# Changing a minibinder against a DUF2129 protein

The target is a DUF2129 domain-containing protein from Staphylococcaceae.

Target sequence: MLEKRIGIYIYFKQNKFIRQLKRYGHLIYVNKEKKYLLLYIYESDLPQTIEALNALKYVNDVLVSEYPNIKREYGTENFEPKDYRVI

Starting binder: STLKLNDPRIRKQIDILIEILGAILPALAKEKAKGKGKKKKKEEEDEDDDEGAPVIIKDPEEALQVILDLLRELLA

Structure prediction before any mutation:
Amino acid sequence: MLEKRIGIYIYFKQNKFIRQLKRYGHLIYVNKEKKYLLLYIYESDLPQTIEALNALKYVNDVLVSEYPNIKREYGTENFEPKDYRVI
Amino acid sequence: STLKLNDPRIRKQIDILIEILGAILPALAKEKAKGKGKKKKKEEEDEDDDEGAPVIIKDPEEALQVILDLLRELLA
């Protein structure tokens, strides 16, 4: 069973936290000047990873490389407000 | 479709990926010029923060593959 991986961008307050943040996944890239890094993680790990990162006071923001898989999980023919008008 | 390019979250990611690609390409060129640059890797004392380098790319070839995959998914 091949599991999909997702990129996440983590914005942090100080460079000293890079050592701690890189442990959340496979480290691809770090930008010390702009204070963000890119991890590659398994999709199944996404919910717990996001929850853990958002709890950290030194993380400013987390950006997921793909829009939420809500569309793919709940069926592509039934987007949230799609049944309001014709499509 | 063009709807993905109008999404601010997707546009932000594209901008970031282009910036990262710009850092990867010079790192790859240095690797080829040095013939598999042994000097690039400094791991003798667990010095994990290179305060002289504003960007860290541990494996430029792997990073390139990842960036291209992420771009393909955003633009598909």

Every structure and outcome here is computed, with a prediction rather than an assay deciding each verdict.

## K12->R/Q13->E/E47->D/E73->R

Binder K12 rests on target L63, Q13 contacts target Y9, V64 and S65, and E47 has no steady partner. E73 pairs with target K4 but sits near the like-charged target E66. Predicted verdict: an improved binder, and the new running best.

E13 hydrogen-bonds to target Y9 and the E66 backbone, and R73 to the target's R5 backbone, while R12 and D47 do little. New bonds and relief from charge repulsion could both help.

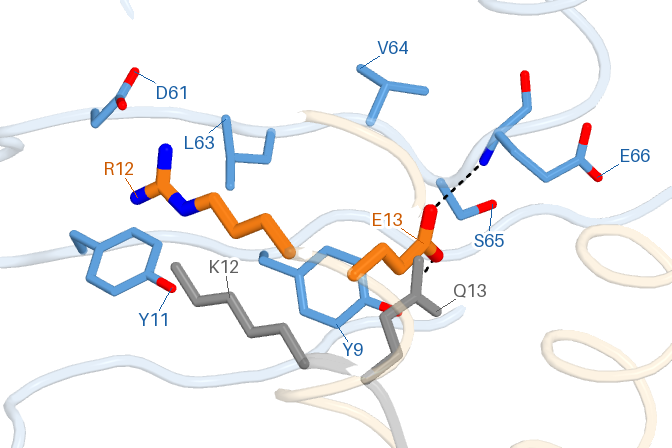
Q13->E and K12->R near target Y9, L63 and S65, with old side chains gray, new ones orange and target residues blue. Dashes in these pictures mark polar contacts in a single prediction; the text follows the consensus of the predictions, so the two can differ.

## E13->D/I56->K/I57->M

Binder E13 bonds to target Y9, while I56 and I57 lie along the target's V30 and Y29. What this variant does is sharply reduce predicted binding.

No reliable pose emerges. Aspartate may fall short of E13's partners, and the loop may miss its branched hydrophobic side chains.

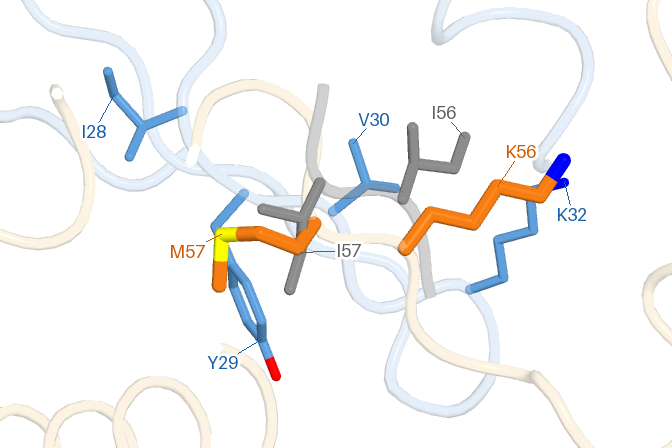
I56->K and I57->M beside target Y29, V30 and K32.

## E13->V/L17->F/D50->N/E62->D

Binder E13 and L17 meet target Y9, D50 grazes target K32, and E62 bonds to target H26. Predicted binding afterward: reduced.

F17 and D62 keep their partners, and N50 stays marginal. V13 leans on target Y67 but cannot make glutamate's hydrogen bonds, a plausible cost.

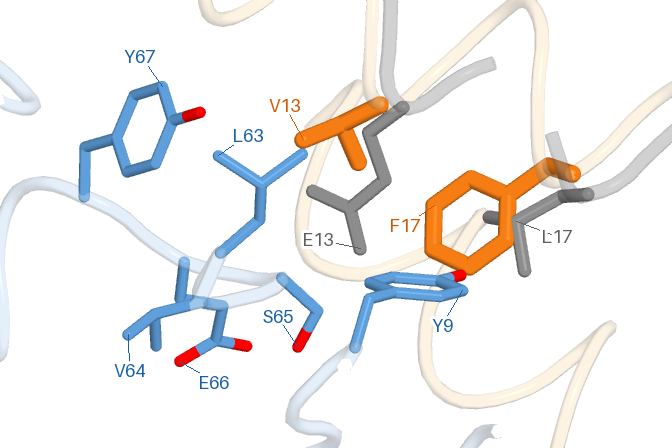
E13->V and L17->F near target Y9, S65 and Y67.

## E13->K/L17->I/R73->L

Binder E13 and L17 again start on target Y9, with R73 bonded to the target's R5 backbone. The computed verdict is a badly impaired binder.

The model cannot place it with confidence. Reversing the charge at 13 while making 73 nonpolar probably removes polar anchors from both contacting helices.

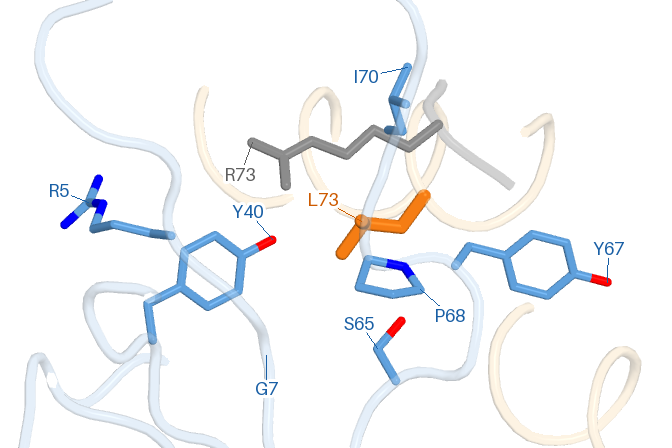
R73->L near target R5, Y40 and Y67.

## V55->I/E62->D/L70->Q

Binder V55 sits on target Y29, E62 on target H26, and L70 on target G7. These changes leave predicted binding about where it was, so none is kept.

I55 also reaches target N31, D62 holds on to H26, and Q70 bonds to the target's E66 backbone. These gains may offset contacts lost at binder L17 and D69.

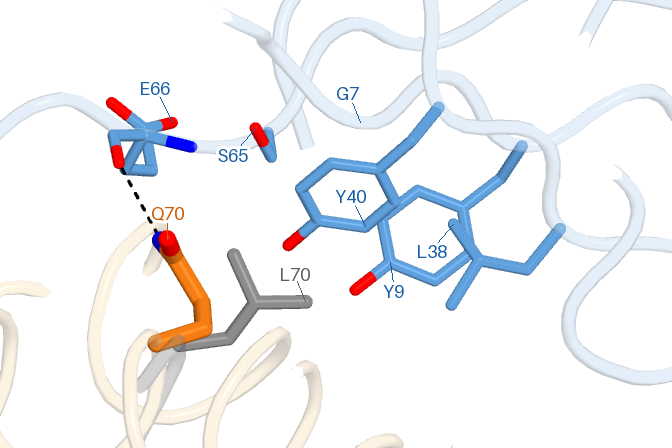
L70->Q near target G7, Y40 and E66.

## R12->Y/E19->Q/E45->A/E51->R

Binder R12 skims target Y11 and L63, and E45 has no regular contact. E19 forms a salt bridge with target K34 and a hydrogen bond with target Y36, while E51's backbone bonds to target K32. Modelled binding drops steeply.

The pose becomes uncertain. Losing acids near the target's lysines, and adding an arginine there, is a likely problem.

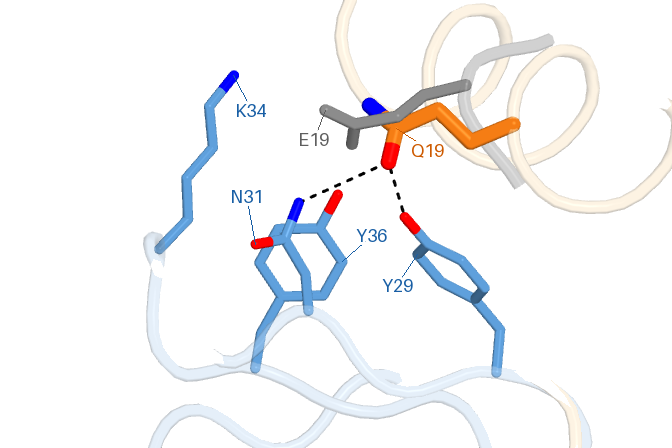
E19->Q beside target K34 and Y36.

## E19->L/E62->A/I67->P

Binder E19 holds target K34 and Y36, E62 holds target H26, and I67 brushes target L38. Predicted verdict: a much weaker binder.

There is no dependable complex to inspect. Leucine and alanine cannot replace the glutamates' polar bonds, and proline may disrupt the binder's last helix.

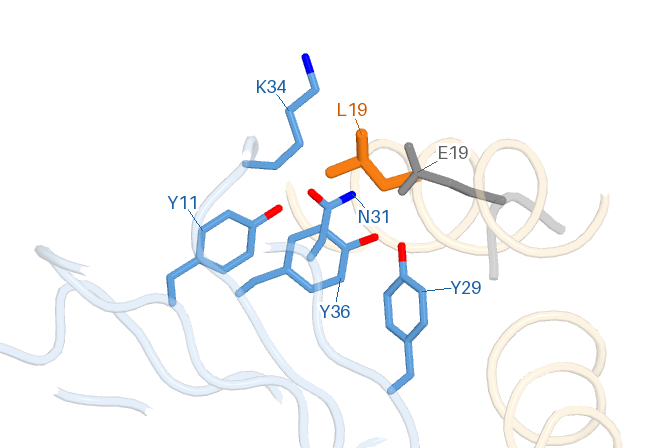
E19->L near target Y29, K34 and Y36.

## L17->K/E51->R/I56->V/L70->K

Binder L17 and L70 cover target Y9 and G7, while E51 and I56 make backbone bonds with target K32 and V30. Together, the changes greatly reduce expected binding.

No convincing pose remains. Lysines at 17 and 70 would put charges against uncharged parts of the target's strands, which is probably costly.

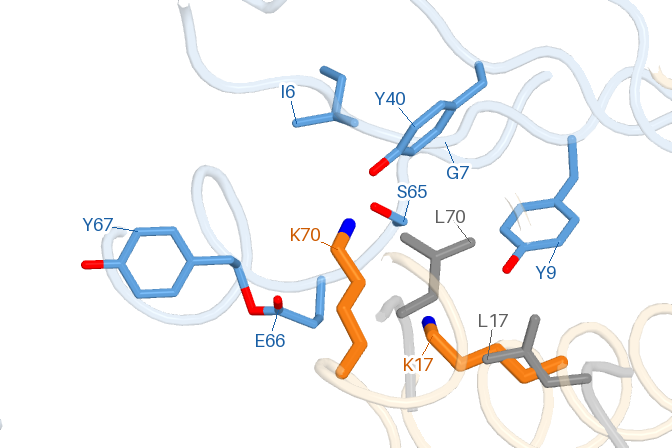
L70->K and L17->K, laid onto the earlier design's pose, near target G7, Y9 and Y40.

## R12->V/I16->Y/V55->W/L74->Y

Binder R12 is peripheral, I16 nestles against target Y9 and Y36, V55 meets target Y29, and L74 meets target E66. Binding, as modelled, goes down.

Y16 trades Y36 for a hydrogen bond to target Y11, and W55 stays on Y29. V12 and Y74 make little contact, and binder L17 leaves Y9. The bulky rings may spoil the fit.

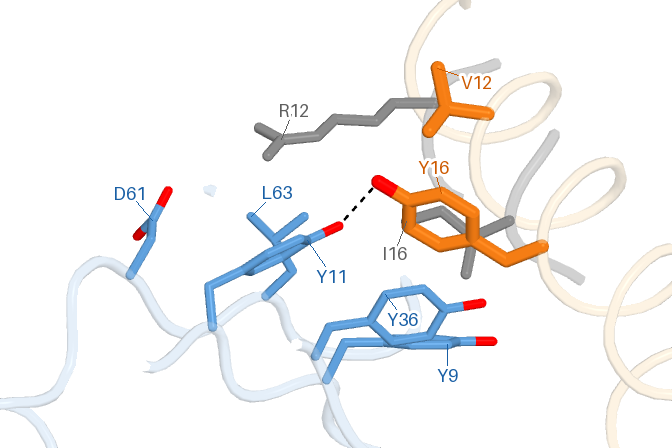
I16->Y and R12->V near target Y9, Y11 and Y36.

## R12->K/V66->I/R73->E

Binder R12 lightly touches target L63, V66 lies on target I28 and Y40, and R73 bonds to the target's R5 backbone. The prediction is an impaired binder.

K12 and I66 behave much like their predecessors. E73 rests on target Y67 without the R5 bond, and binder D69 loses its bond to Y40, making position 73 the main suspect.

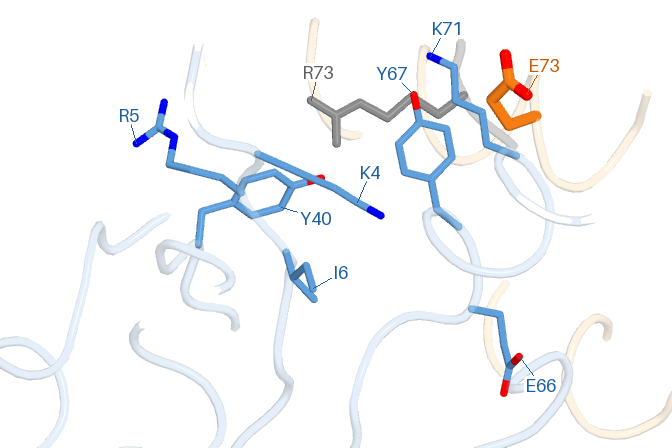
R73->E near target R5, E66 and Y67.

## I16->M/I20->F/D50->E

Binder I16 and I20 contact the target's Y9, Y36 and Y29, while D50 hardly reaches target K32. This combination cuts predicted binding heavily.

With no trustworthy pose, the cause is unclear. Longer or bulkier side chains may fit poorly among these tyrosines.

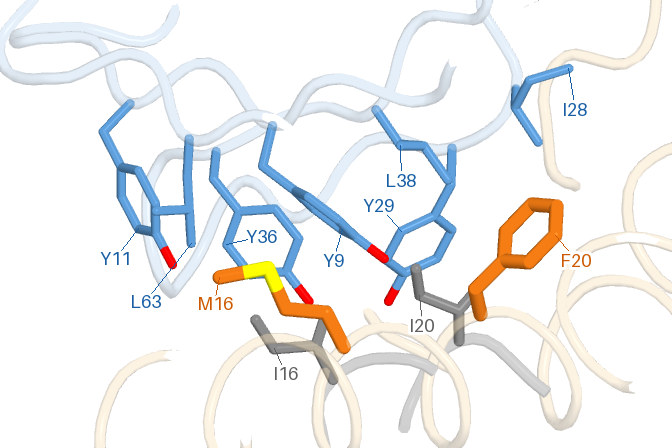
I16->M and I20->F among target Y9, Y29 and Y36.

## S1->A/I16->V/R73->Y

Binder S1 has no stable contact, I16 sits against target Y9 and Y36, and R73 reaches the target's R5 backbone. Computed binding: reduced.

A1 stays uninvolved and V16 keeps both tyrosines. Y73 moves onto target Y67, and the bonds to R5 and from binder D69 to Y40 disappear, again suggesting that arginine matters.

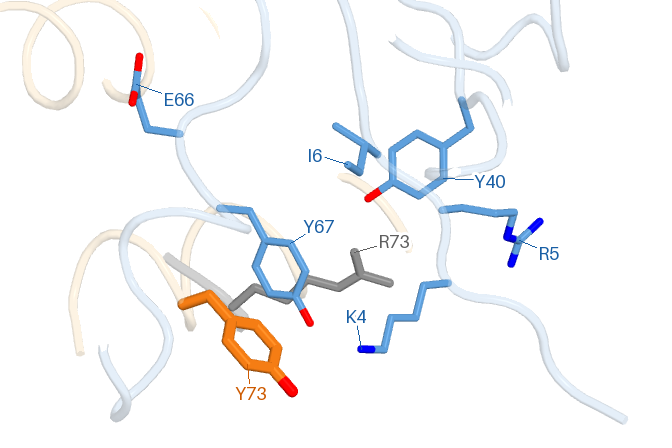
R73->Y near target R5, Y40 and Y67.

## K4->F/P54->S/A63->F/V66->Q

Binder K4 has no lasting partner, and P54 pairs backbones with target K32. A63 just reaches target I28, while V66 covers it and target Y40. Predicted verdict: a severely impaired binder.

The pose shifts. F4 finds target I70, S54 keeps the backbone bond, F63 presses on target I28 and L38, and Q66 loses I28. Added bulk and polarity at this hydrophobic patch may displace the binder.

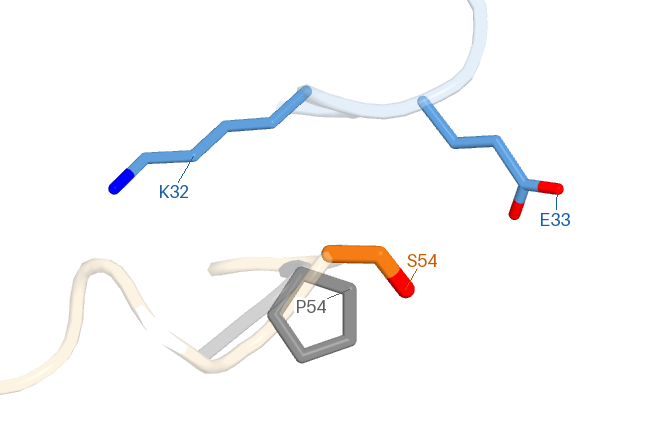
P54->S beside target K32 and E33.

## E19->Q/P54->Y/R73->E

Binder E19 pairs with target K34, while P54 and R73 bond to the target's backbone at K32 and R5. The effect is a large fall in predicted binding.

Y54 preserves the backbone bond. Q19 still bonds to target Y36 but gives up the salt bridge, and E73 loses R5. Those losses probably add up.

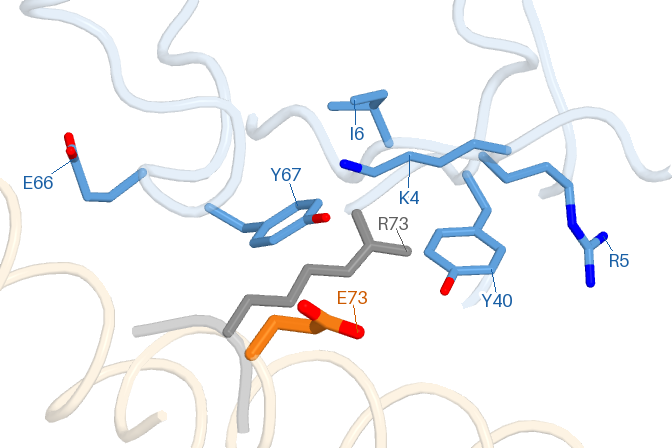
R73->E beside target K4, R5 and Y67.

## L3->E/A23->N/P54->S/K58->P

Binder L3 has no steady contact, A23 and K58 only graze target Y29 and L27, and P54 pairs backbones with target K32. Predicted binding improves, making this the running best.

N23 hydrogen-bonds to Y29 and P58 settles on L27, while S54 keeps the backbone bond and E3 stays uninvolved. Firming up marginal contacts is the likeliest explanation, though no change is tested alone.

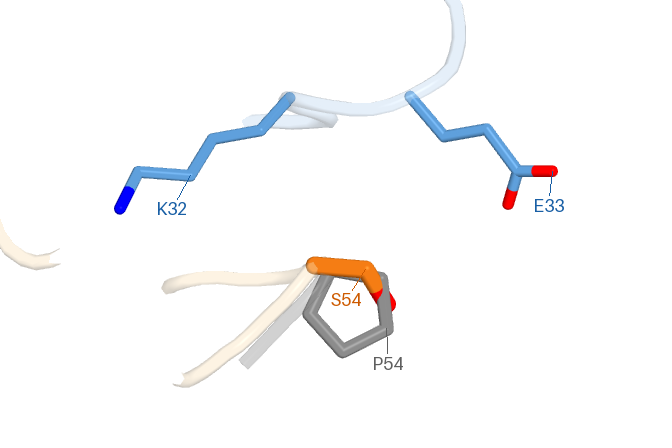
P54->S next to target K32 and E33.

## E43->A/I56->Y/V66->I

Binder E43 has no regular partner, I56 touches target V30 and K32, and V66 covers target I28 and Y40. The computed verdict is a roughly equivalent binder, so the running best stands.

Y56 keeps its backbone bond to V30 and swaps K32 for target L27, which may be an even trade. I66 retains valine's partners, and A43 finds none.

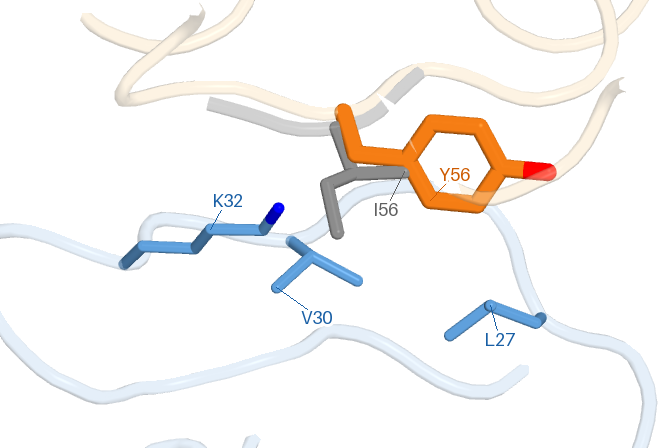
I56->Y near target L27, V30 and K32.

## I10->V/I56->Y/L70->M

Binder I10 rests on target P68, I56 on target V30 and K32, and L70 on target Y40. What these changes do is boost predicted binding, and they are kept.

V10 loses contact, Y56 again reaches target L27, and M70 spans target L38 and Y40. Binder E13 gains a bond to target S65, though I16 and E19 lose some packing. Since Y56 also appears in an equivalent variant, methionine's flexible reach is an appealing but unproven explanation.

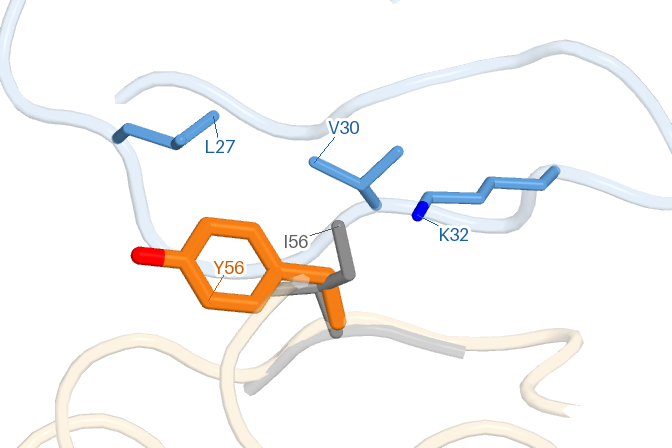
I56->Y alongside target L27, V30 and K32.

## The final design and the target's preferences

That last variant is the overall best, with a confidently modelled interface and far better predicted binding than the start. It carries L3->E/I10->V/K12->R/Q13->E/A23->N/E47->D/P54->S/I56->Y/K58->P/L70->M/E73->R.

Final binder: STEKLNDPRVRREIDILIEILGNILPALAKEKAKGKGKKKKKEEEDDDDDEGASVYIPDPEEALQVILDMLRRLLA

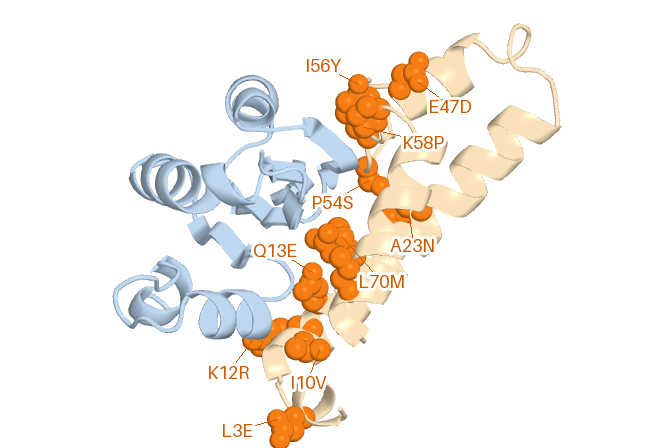
The final complex, with the target pale blue, the binder pale orange and side chains that differ from the start as orange spheres.

The predictions favor hydrophobic cover over the target's strands: modest aliphatic side chains at binder 16 and 20 against target Y9 and Y29, valine or isoleucine at 66 against target I28 and Y40, and methionine at 70 against target L38 and Y40. The binder loop at 54 to 58 should keep its backbone bonds to target V30 and K32, with proline at 58 on target L27.

Around that surface, they favor polar anchors: binder E13 for target Y9 and S65, E19 for target K34, N23 for target Y29, and an acid at 62 for target H26. Binder R73 bonds to the target's R5 backbone and, in the final design, forms a salt bridge with target E66.

Changes always come in groups, so single-position lessons remain inferences. Still, the predictions argue against replacing binder E13, E19 or R73, putting lysine at 17, 56 or 70, crowding 16, 20 or 63 with aromatic rings, or placing proline inside the last helix.